Minibinder variants against an archaeal riboflavin kinase

The target was a riboflavin kinase from Euryarchaeota, possibly a single domain of the enzyme, which phosphorylates riboflavin to make flavin mononucleotide.

Target sequence: MRSIMEVETLKRLALMGANKEQVSLSSSIFATSLGMSPQTAARRLSALEEDGYITRVVTPEGQKVRITEKGITCLKSEYRDYCSIFEDGGAPVMRGKVVTGLGEGQYYISLDGYRNQFNDKLGFDPYPGTLNVRLTEPFIPAEHEAVVIAGFKGENRTFGGCKCYPVRIKGVRAAIIRPDRTSYPPNLIEIIAPIKLRESLGLRDGDEVEVTLE

Starting binder, 71 residues: MEEKSLEEIKKILKENLEYQKKNGIVMGGYTRMLFLQPLMGSDYDDLDEEKKKAREEYEKLQFEYIEKLFE

Co-folded model of the target and the binder:
Amino acid sequence: MRSIMEVETLKRLALMGANKEQVSLSSSIFATSLGMSPQTAARRLSALEEDGYITRVVTPEGQKVRITEKGITCLKSEYRDYCSIFEDGGAPVMRGKVVTGLGEGQYYISLDGYRNQFNDKLGFDPYPGTLNVRLTEPFIPAEHEAVVIAGFKGENRTFGGCKCYPVRIKGVRAAIIRPDRTSYPPNLIEIIAPIKLRESLGLRDGDEVEVTLE
Amino acid sequence: MEEKSLEEIKKILKENLEYQKKNGIVMGGYTRMLFLQPLMGSDYDDLDEEKKKAREEYEKLQFEYIEKLFE
């Protein structure tokens, strides 16, 4: 769990461009921008470096600082929180209508190689059925980070990988699932969730839903 | 496990698509993968040419159906 001070320091560095490239930094000037002593600012930078949020390089001209992937992830988490607070300008929201899909409510032999990964990587054990949604605008997976579900070998064959995109529907944690080795209509998505979404949320064909990417 | 003949596979695919059309329902990509896996007997890249063609024909017809349904 990161501290409020670490987030503020990272944000100031990112506003200087440190999330995109190395930036030259004076501890005294940086301290002034944060309203603190140069000694305190130096300790904050050292702590961020020790915790893996930034890297520093000493050169003849001074120190240069870059925010790491861990640091960027920290800032993106803050960004997502503010988006959630304000709802209107925030997390990508897709709107669509529920459609009846063949795989809803049907038993299907679940493949342990996928289920174990869903649990480990998504944090839930999916109900063995999917909700299908006809979107008003196409889902464009390249714009979003995927949770990668690796392919595996079964008894007589290889199963391909899938990509999952965490979402929420009416407060329920869920994911869009897309196998790697198939094509999709751009405006149809399938959603897995720990519960049977249609029944638990009282959804009927044609009902409008909002699917929020997380 | 008994392997199905190409003609049996084609019949199952045709019946499955007709069922979707008759009932106005769709089949998403993950559900389609789960449906096809036991029928094909092998991973997609390892299928013989005739099974590949049958699968591709089925997928093409399903996409056309979905596009028309969503019109």

The site spanned the target's loop around L102, the helical residues Y108 and Y114, strands bearing R134 and E190, and the stretches around T158 and Y184. The binder faced it mainly with helices 2 and 3 and the loops flanking helix 2. All structures and outcomes were computed, with each change judged from a predicted complex and nothing measured. Each variant was made from, and compared with, the best design so far, called the incumbent.

Variant 1. V26→R + M27→F + M33→L was predicted to bind far worse. In the binder's first loop, V26 had paired its backbone with target T100 and L102 and packed against N132 and L188, while M27 lay on L102. Binder M33, in helix 2, had touched target Y114 and P179. The variant had no reliable modelled placement, so the responsible substitution could not be identified.

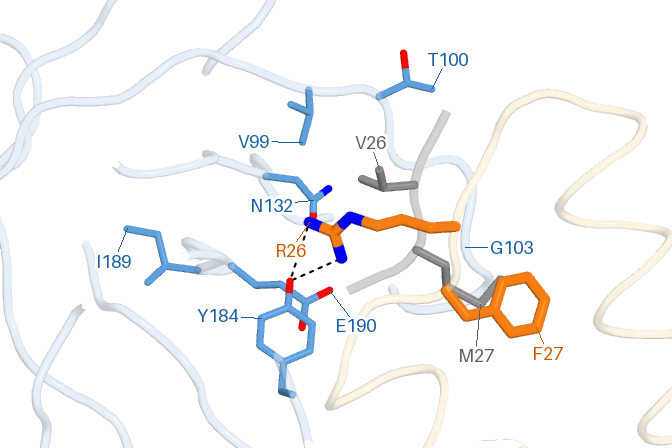
V26→R and M27→F near target T100, N132 and Y184, with old side chains gray, new ones orange and target residues blue. The close-ups each come from a single predicted structure, whose polar contacts are dashed; the description keeps to bonds found in a majority of the models.

Variant 2. With I25→V + T31→S + L69→A, computed binding went down. The shorter loop residue at 25 kept target T100 but lost L102. In helix 2, serine retained threonine's hydrogen bonds to target E190 but not the one to T130. A69, in helix 3, gained a backbone hydrogen bond to target R134. The losses may have outweighed that gain.

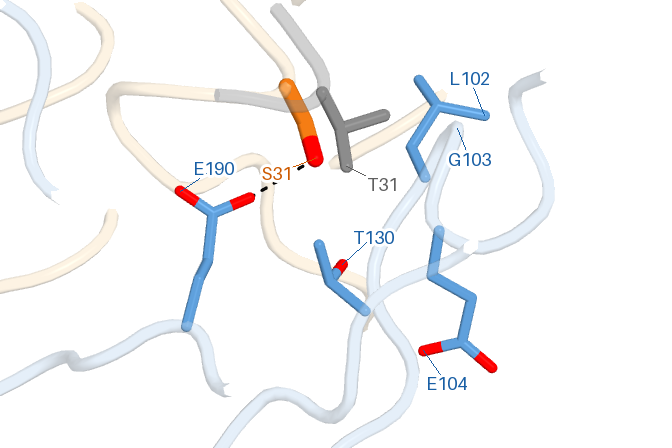
T31→S with target L102, T130 and E190.

Variant 3. G29→P was predicted to boost binding greatly and became the incumbent. The glycine at the start of helix 2 had offered a backbone hydrogen bond to target E190. Proline gave this up but packed against target P179, Y184 and E190, and binder M27 and R32 also gained contacts with Y184. The ring probably filled an empty space while stiffening the first turn of the helix, where proline fits well.

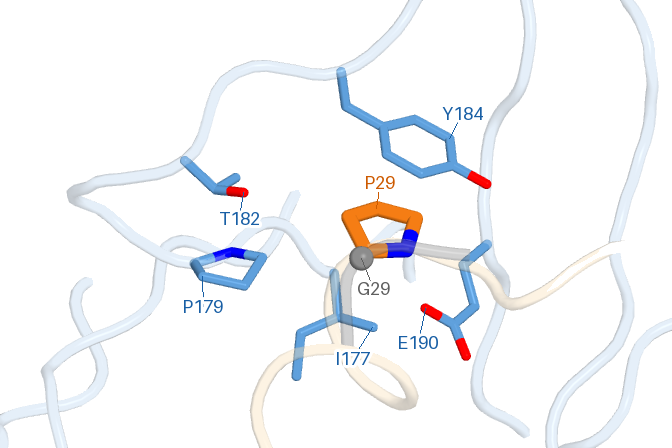
G29→P among target P179, Y184 and E190.

Variant 4. M27→S + Y30→F + S42→T left computed binding essentially unchanged, and the incumbent stayed. The binder shifted on the target. S27 still touched target L102 but lost the backbone hydrogen bond to Y184. F30, in helix 2, kept target Y114, C162 and I177 and exchanged F118 for Y108 and I109. Loop residue 42 went from grazing target R157 and T158 to having no consistent partner.

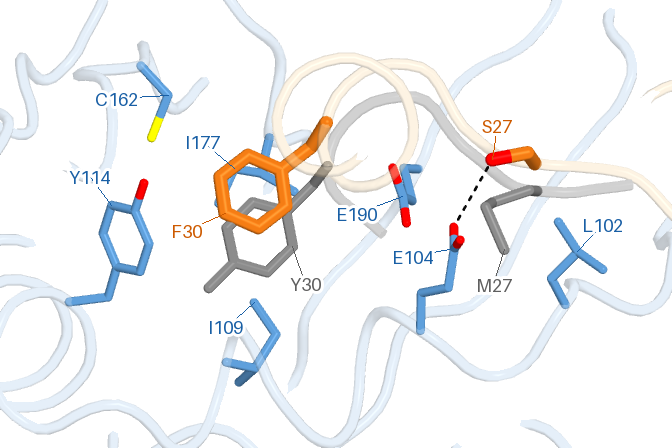
Y30→F and M27→S with target L102, I109, Y114 and I177.

Variant 5. F63→Y was predicted to be tolerated, without gain, and was not kept. This helix 3 ring still lay against target Y184 and P185 and now also reached S183. The added hydroxyl formed no hydrogen bond to the target, which may be why it mattered little.

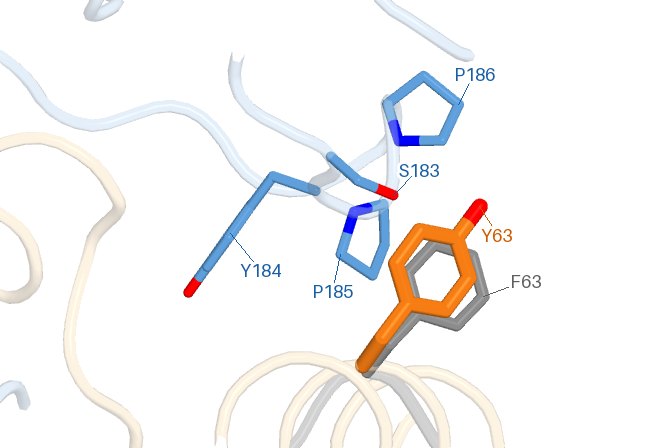
F63→Y beside target S183, Y184 and P185.

Variant 6. G28→D + P29→A + Q62→K was predicted to be severely damaging, and no dependable complex emerged. Binder G28, in the first loop, had sat close to target N132, Y184 and E190, while Q62 in helix 3 had only brushed Y184. Placing a carboxylate near E190 and removing the proline's packing were both plausible causes, but neither was tested alone.

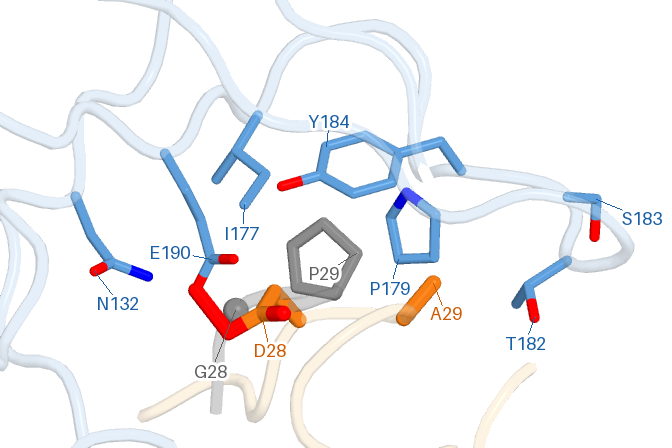
P29→A and G28→D near target N132, P179, Y184 and E190.

Variant 7. L34→V made no appreciable difference to predicted binding and was not adopted. In helix 2, leucine had packed on target L111 and Y114, whereas valine leaned on Y108. One hydrophobic contact apparently stood in for another.

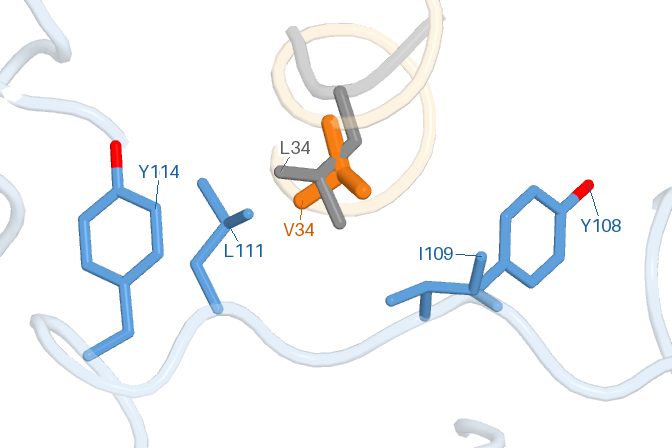
L34→V with target Y108, L111 and Y114.

Variant 8. I25→V + Y30→F + S42→D was predicted to bind better and replaced the incumbent. This time V25 held both target T100 and L102. F30 again sat among target Y108, I109, Y114, C162 and I177, a largely nonpolar setting suited to a ring without a hydroxyl. D42 only skimmed target T158, and binder V26 gained packing on V99. Since V25 had appeared in a poorer variant and F30 in a neutral one, no single substitution could take the credit.

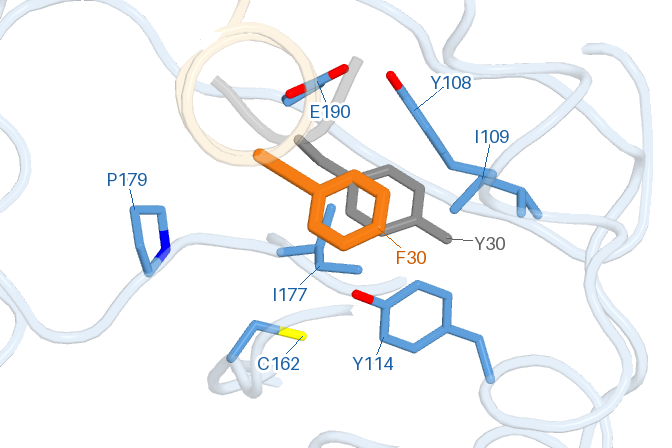
Y30→F among target Y108, I109, Y114, C162 and I177.

Variant 9. After K60→T, computed binding stayed about level, so the incumbent stood. Neither side chain at this helix 3 position made lasting contact with the target, which probably explains the indifference.

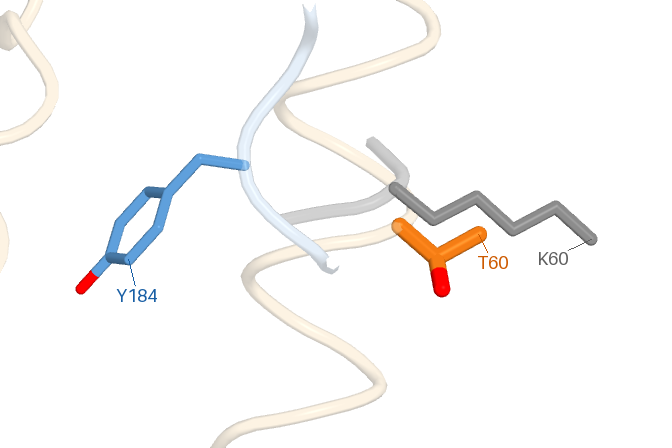
K60→T with target Y184.

Variant 10. P38→A + F63→Y + F70→L was predicted to be advantageous, and all were carried forward. The binder moved, and residue 38 in helix 2 switched from target R157 to Y108. Y63 lay along target S183, Y184 and P185. Near the end of helix 3, phenylalanine had touched target K97, V99, R134 and G206, whereas leucine packed on R134 and L188 and made a backbone hydrogen bond to R134. Binder N16 and M27 also reached target E104. Y63 alone had been neutral earlier, so the gain may have come from the other substitutions or the combined repositioning.

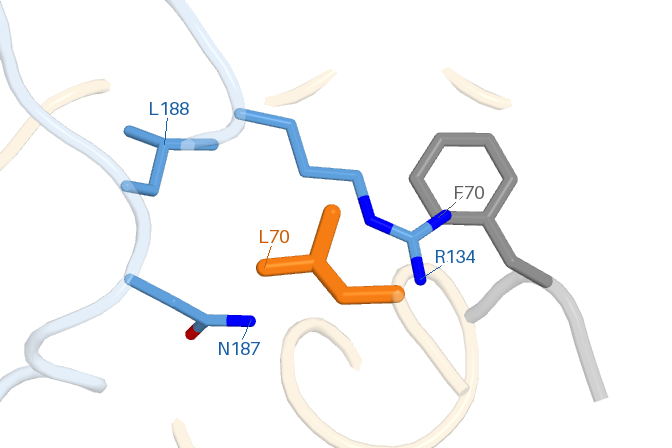
F70→L with target R134, N187 and L188, the old binder laid onto the new pose.

Variant 11. Computed binding went down sharply with P29→W + R32→I + L70→V. Tryptophan found contacts with target P186, N187 and L188, but left Y184 as the binder shifted. In helix 2, I32 lost arginine's hydrogen bond to the target S183 backbone and its packing on Y184. V70 gave up target L188 and the hydrogen bond to R134. Losing hold around Y184 may have cost more than the large ring supplied.

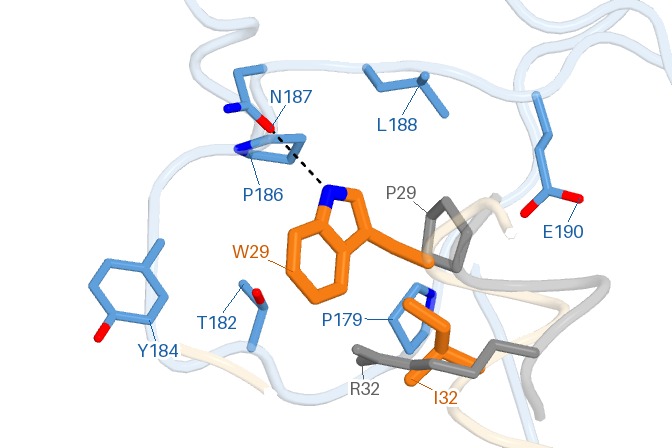
P29→W and R32→I near target P179, Y184, N187 and E190.

Variant 12. E59→A was predicted to diminish binding greatly. The helix 3 glutamate had formed a salt bridge with target R181, while alanine merely brushed S183. Binder D45 took up a salt bridge with R181, apparently without making up the loss, and distant contacts with target E104 and Q106 disappeared. The charge pair at 59 probably helped hold the whole binder in register.

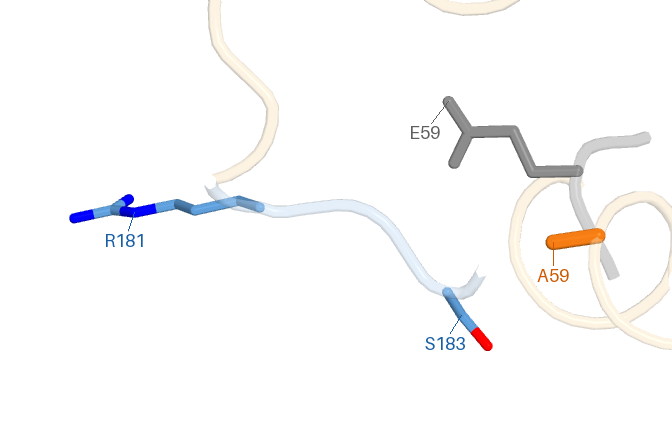
E59→A beside target R181 and S183.

Variant 13. Y19→I + M33→V + D43→L was predicted to bind much worse. In helix 1, isoleucine scarcely reached target L102, on which tyrosine had packed. V33 kept target P179 but lost G160. Loop residue D43 had hydrogen-bonded to target T158, including backbone to backbone, and packed along T158, F159 and G160, whereas leucine did not engage the target. Any of these losses could have contributed.

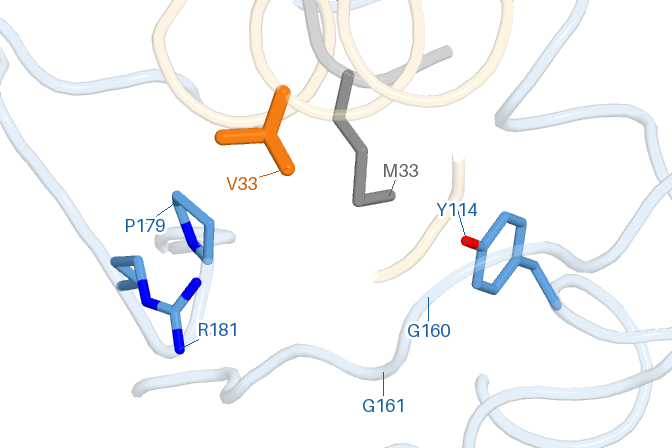
M33→V near target Y114, G160 and P179.

Variant 14. D42→S + R55→W + E67→K was predicted to be roughly neutral and was set aside. In the current pose D42 hydrogen-bonded to both the backbone and side chain of target T158, and serine kept the backbone bond. In helix 3, W55 removed a positive charge close to target R181, while K67 loosened the contact with P185. These changes were either minor or offset one another.

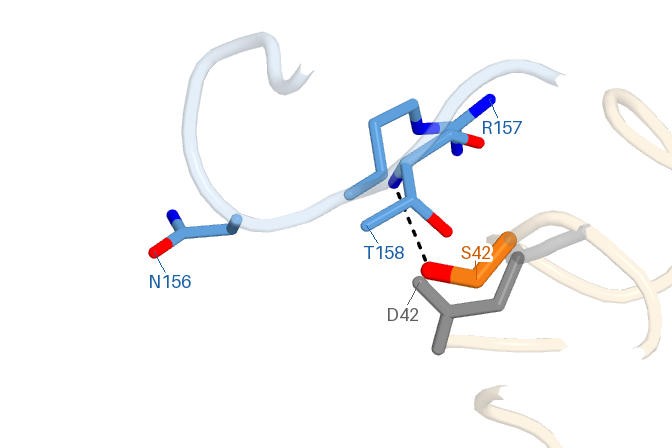
D42→S with target N156, R157 and T158.

Variant 15. M1→H + T31→Q + Y63→S lowered computed binding. The binder's first residue was off the interface in either form. Glutamine at 31 reached the target L102 backbone but lost threonine's side-chain hydrogen bonds to Q106 and E190. S63 retained only target P185, giving up S183 and Y184. Either interface change could account for the decline.

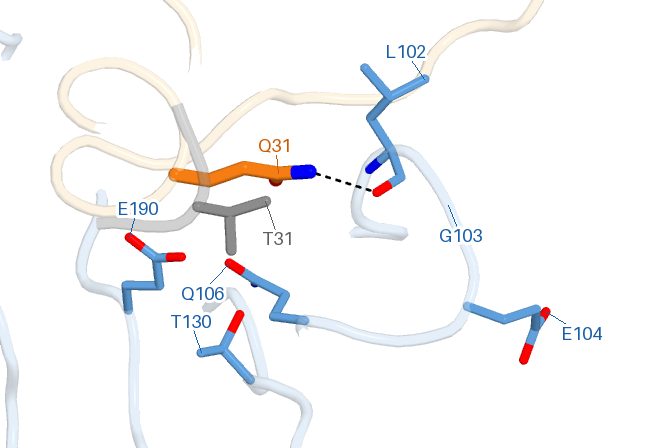
T31→Q with target L102, Q106 and E190.

Variant 16. T31→L was predicted to be highly damaging. Leucine packed on target G105 and Y108, but the hydrogen bonds to Q106 and E190 vanished, including the one from the binder's backbone. This position seemed to need a small polar side chain. Serine and glutamine had also appeared only in poorer variants, though alongside other substitutions, so threonine's hydroxyl and branched shape may both matter.

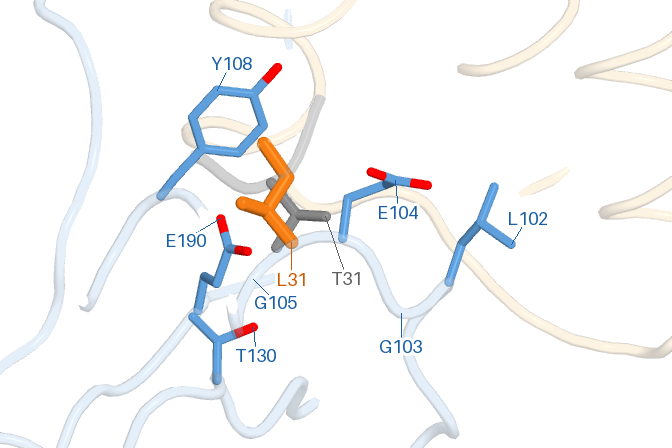
T31→L among target G105, Y108, T130 and E190.

Variant 17. For L34→F + R55→I + E67→D, computed binding went down steeply. F34 kept target Y108 and Y114 and traded G105 for F159. I55 had no regular target contact, and D67 exchanged packing on target P185 for hydrogen bonds to R134 and N187. These local contacts did not explain so large a drop. The bulkier ring may have displaced helix 2, since binder T31 lost its bond to target Q106.

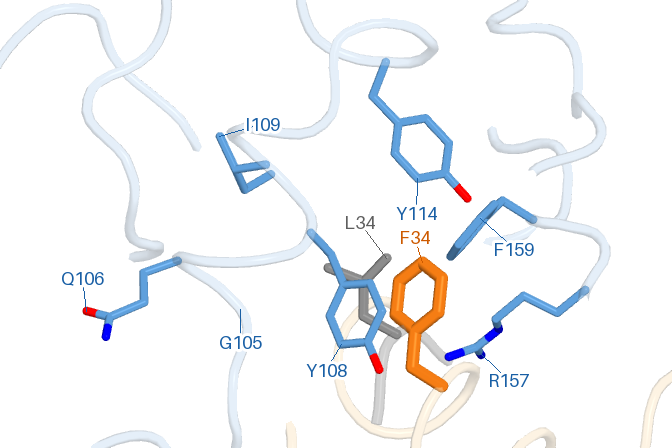
L34→F with target G105, Y108, Y114 and F159.

Variant 18. L70→H was predicted to weaken binding markedly. Histidine still touched target R134 but lost the packing on L188 and the backbone hydrogen bond to R134, although binder I66 and L69 picked up equivalent contacts. A polar ring was probably a poor match for a spot bounded by a leucine and an arginine, where nonpolar phenylalanine and leucine had both been accommodated.

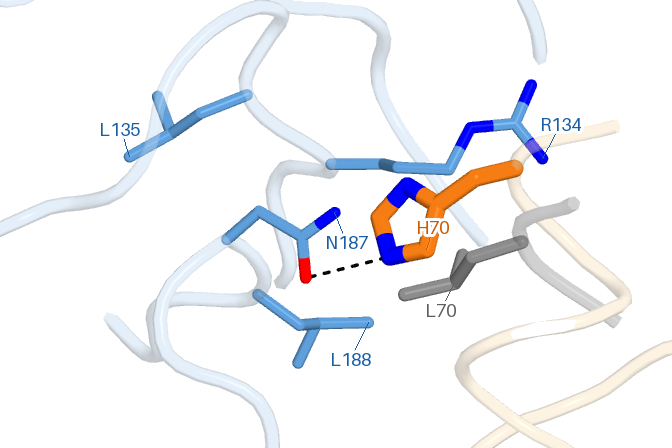
L70→H beside target R134, N187 and L188.

The best design overall was variant 10, which carried I25→V + G29→P + Y30→F + P38→A + S42→D + F63→Y + F70→L. Its interface was modelled with confidence, and it was predicted to bind far better than the start.

Final binder: MEEKSLEEIKKILKENLEYQKKNGVVMGPFTRMLFLQALMGDDYDDLDEEKKKAREEYEKLQYEYIEKLLE

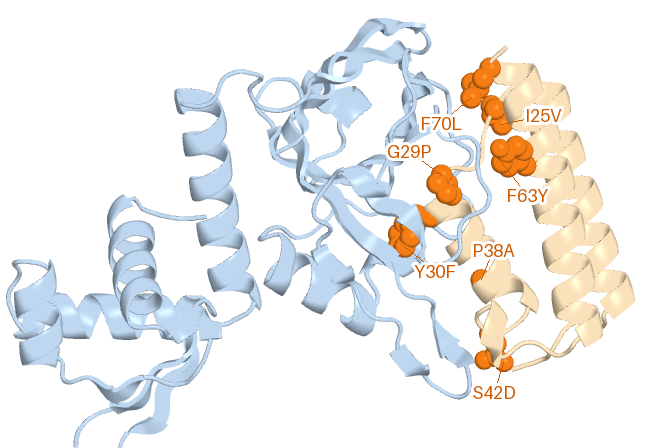
The final complex, with the target pale blue, the binder pale orange and side chains that differ from the start as orange spheres.

For this target, the predictions favored a binder anchored by the start of helix 2. Single substitutions gave the clearest support to proline at binder position 29 against target P179 and Y184, threonine at 31 bonding to Q106 and E190, glutamate at 59 pairing with R181, and nonpolar leucine at 70 against R134 and L188. Computed binding fell heavily with a bulky hydrophobe at 31, loss of the charge at 59 or histidine at 70.

Less directly, the predictions favored binder V26 pairing its backbone with target T100 and L102, an aromatic ring at 30 between Y114 and I177, R32 and a ring at 63 flanking Y184, and polar residues at 42 and 43 along T158. Binder position 34 accepted leucine or valine, and position 60 appeared free to vary. Arginine at 26, aspartate at 28, alanine or tryptophan at 29, phenylalanine at 34 and leucine at 43 warranted caution, though each was tested only in combination.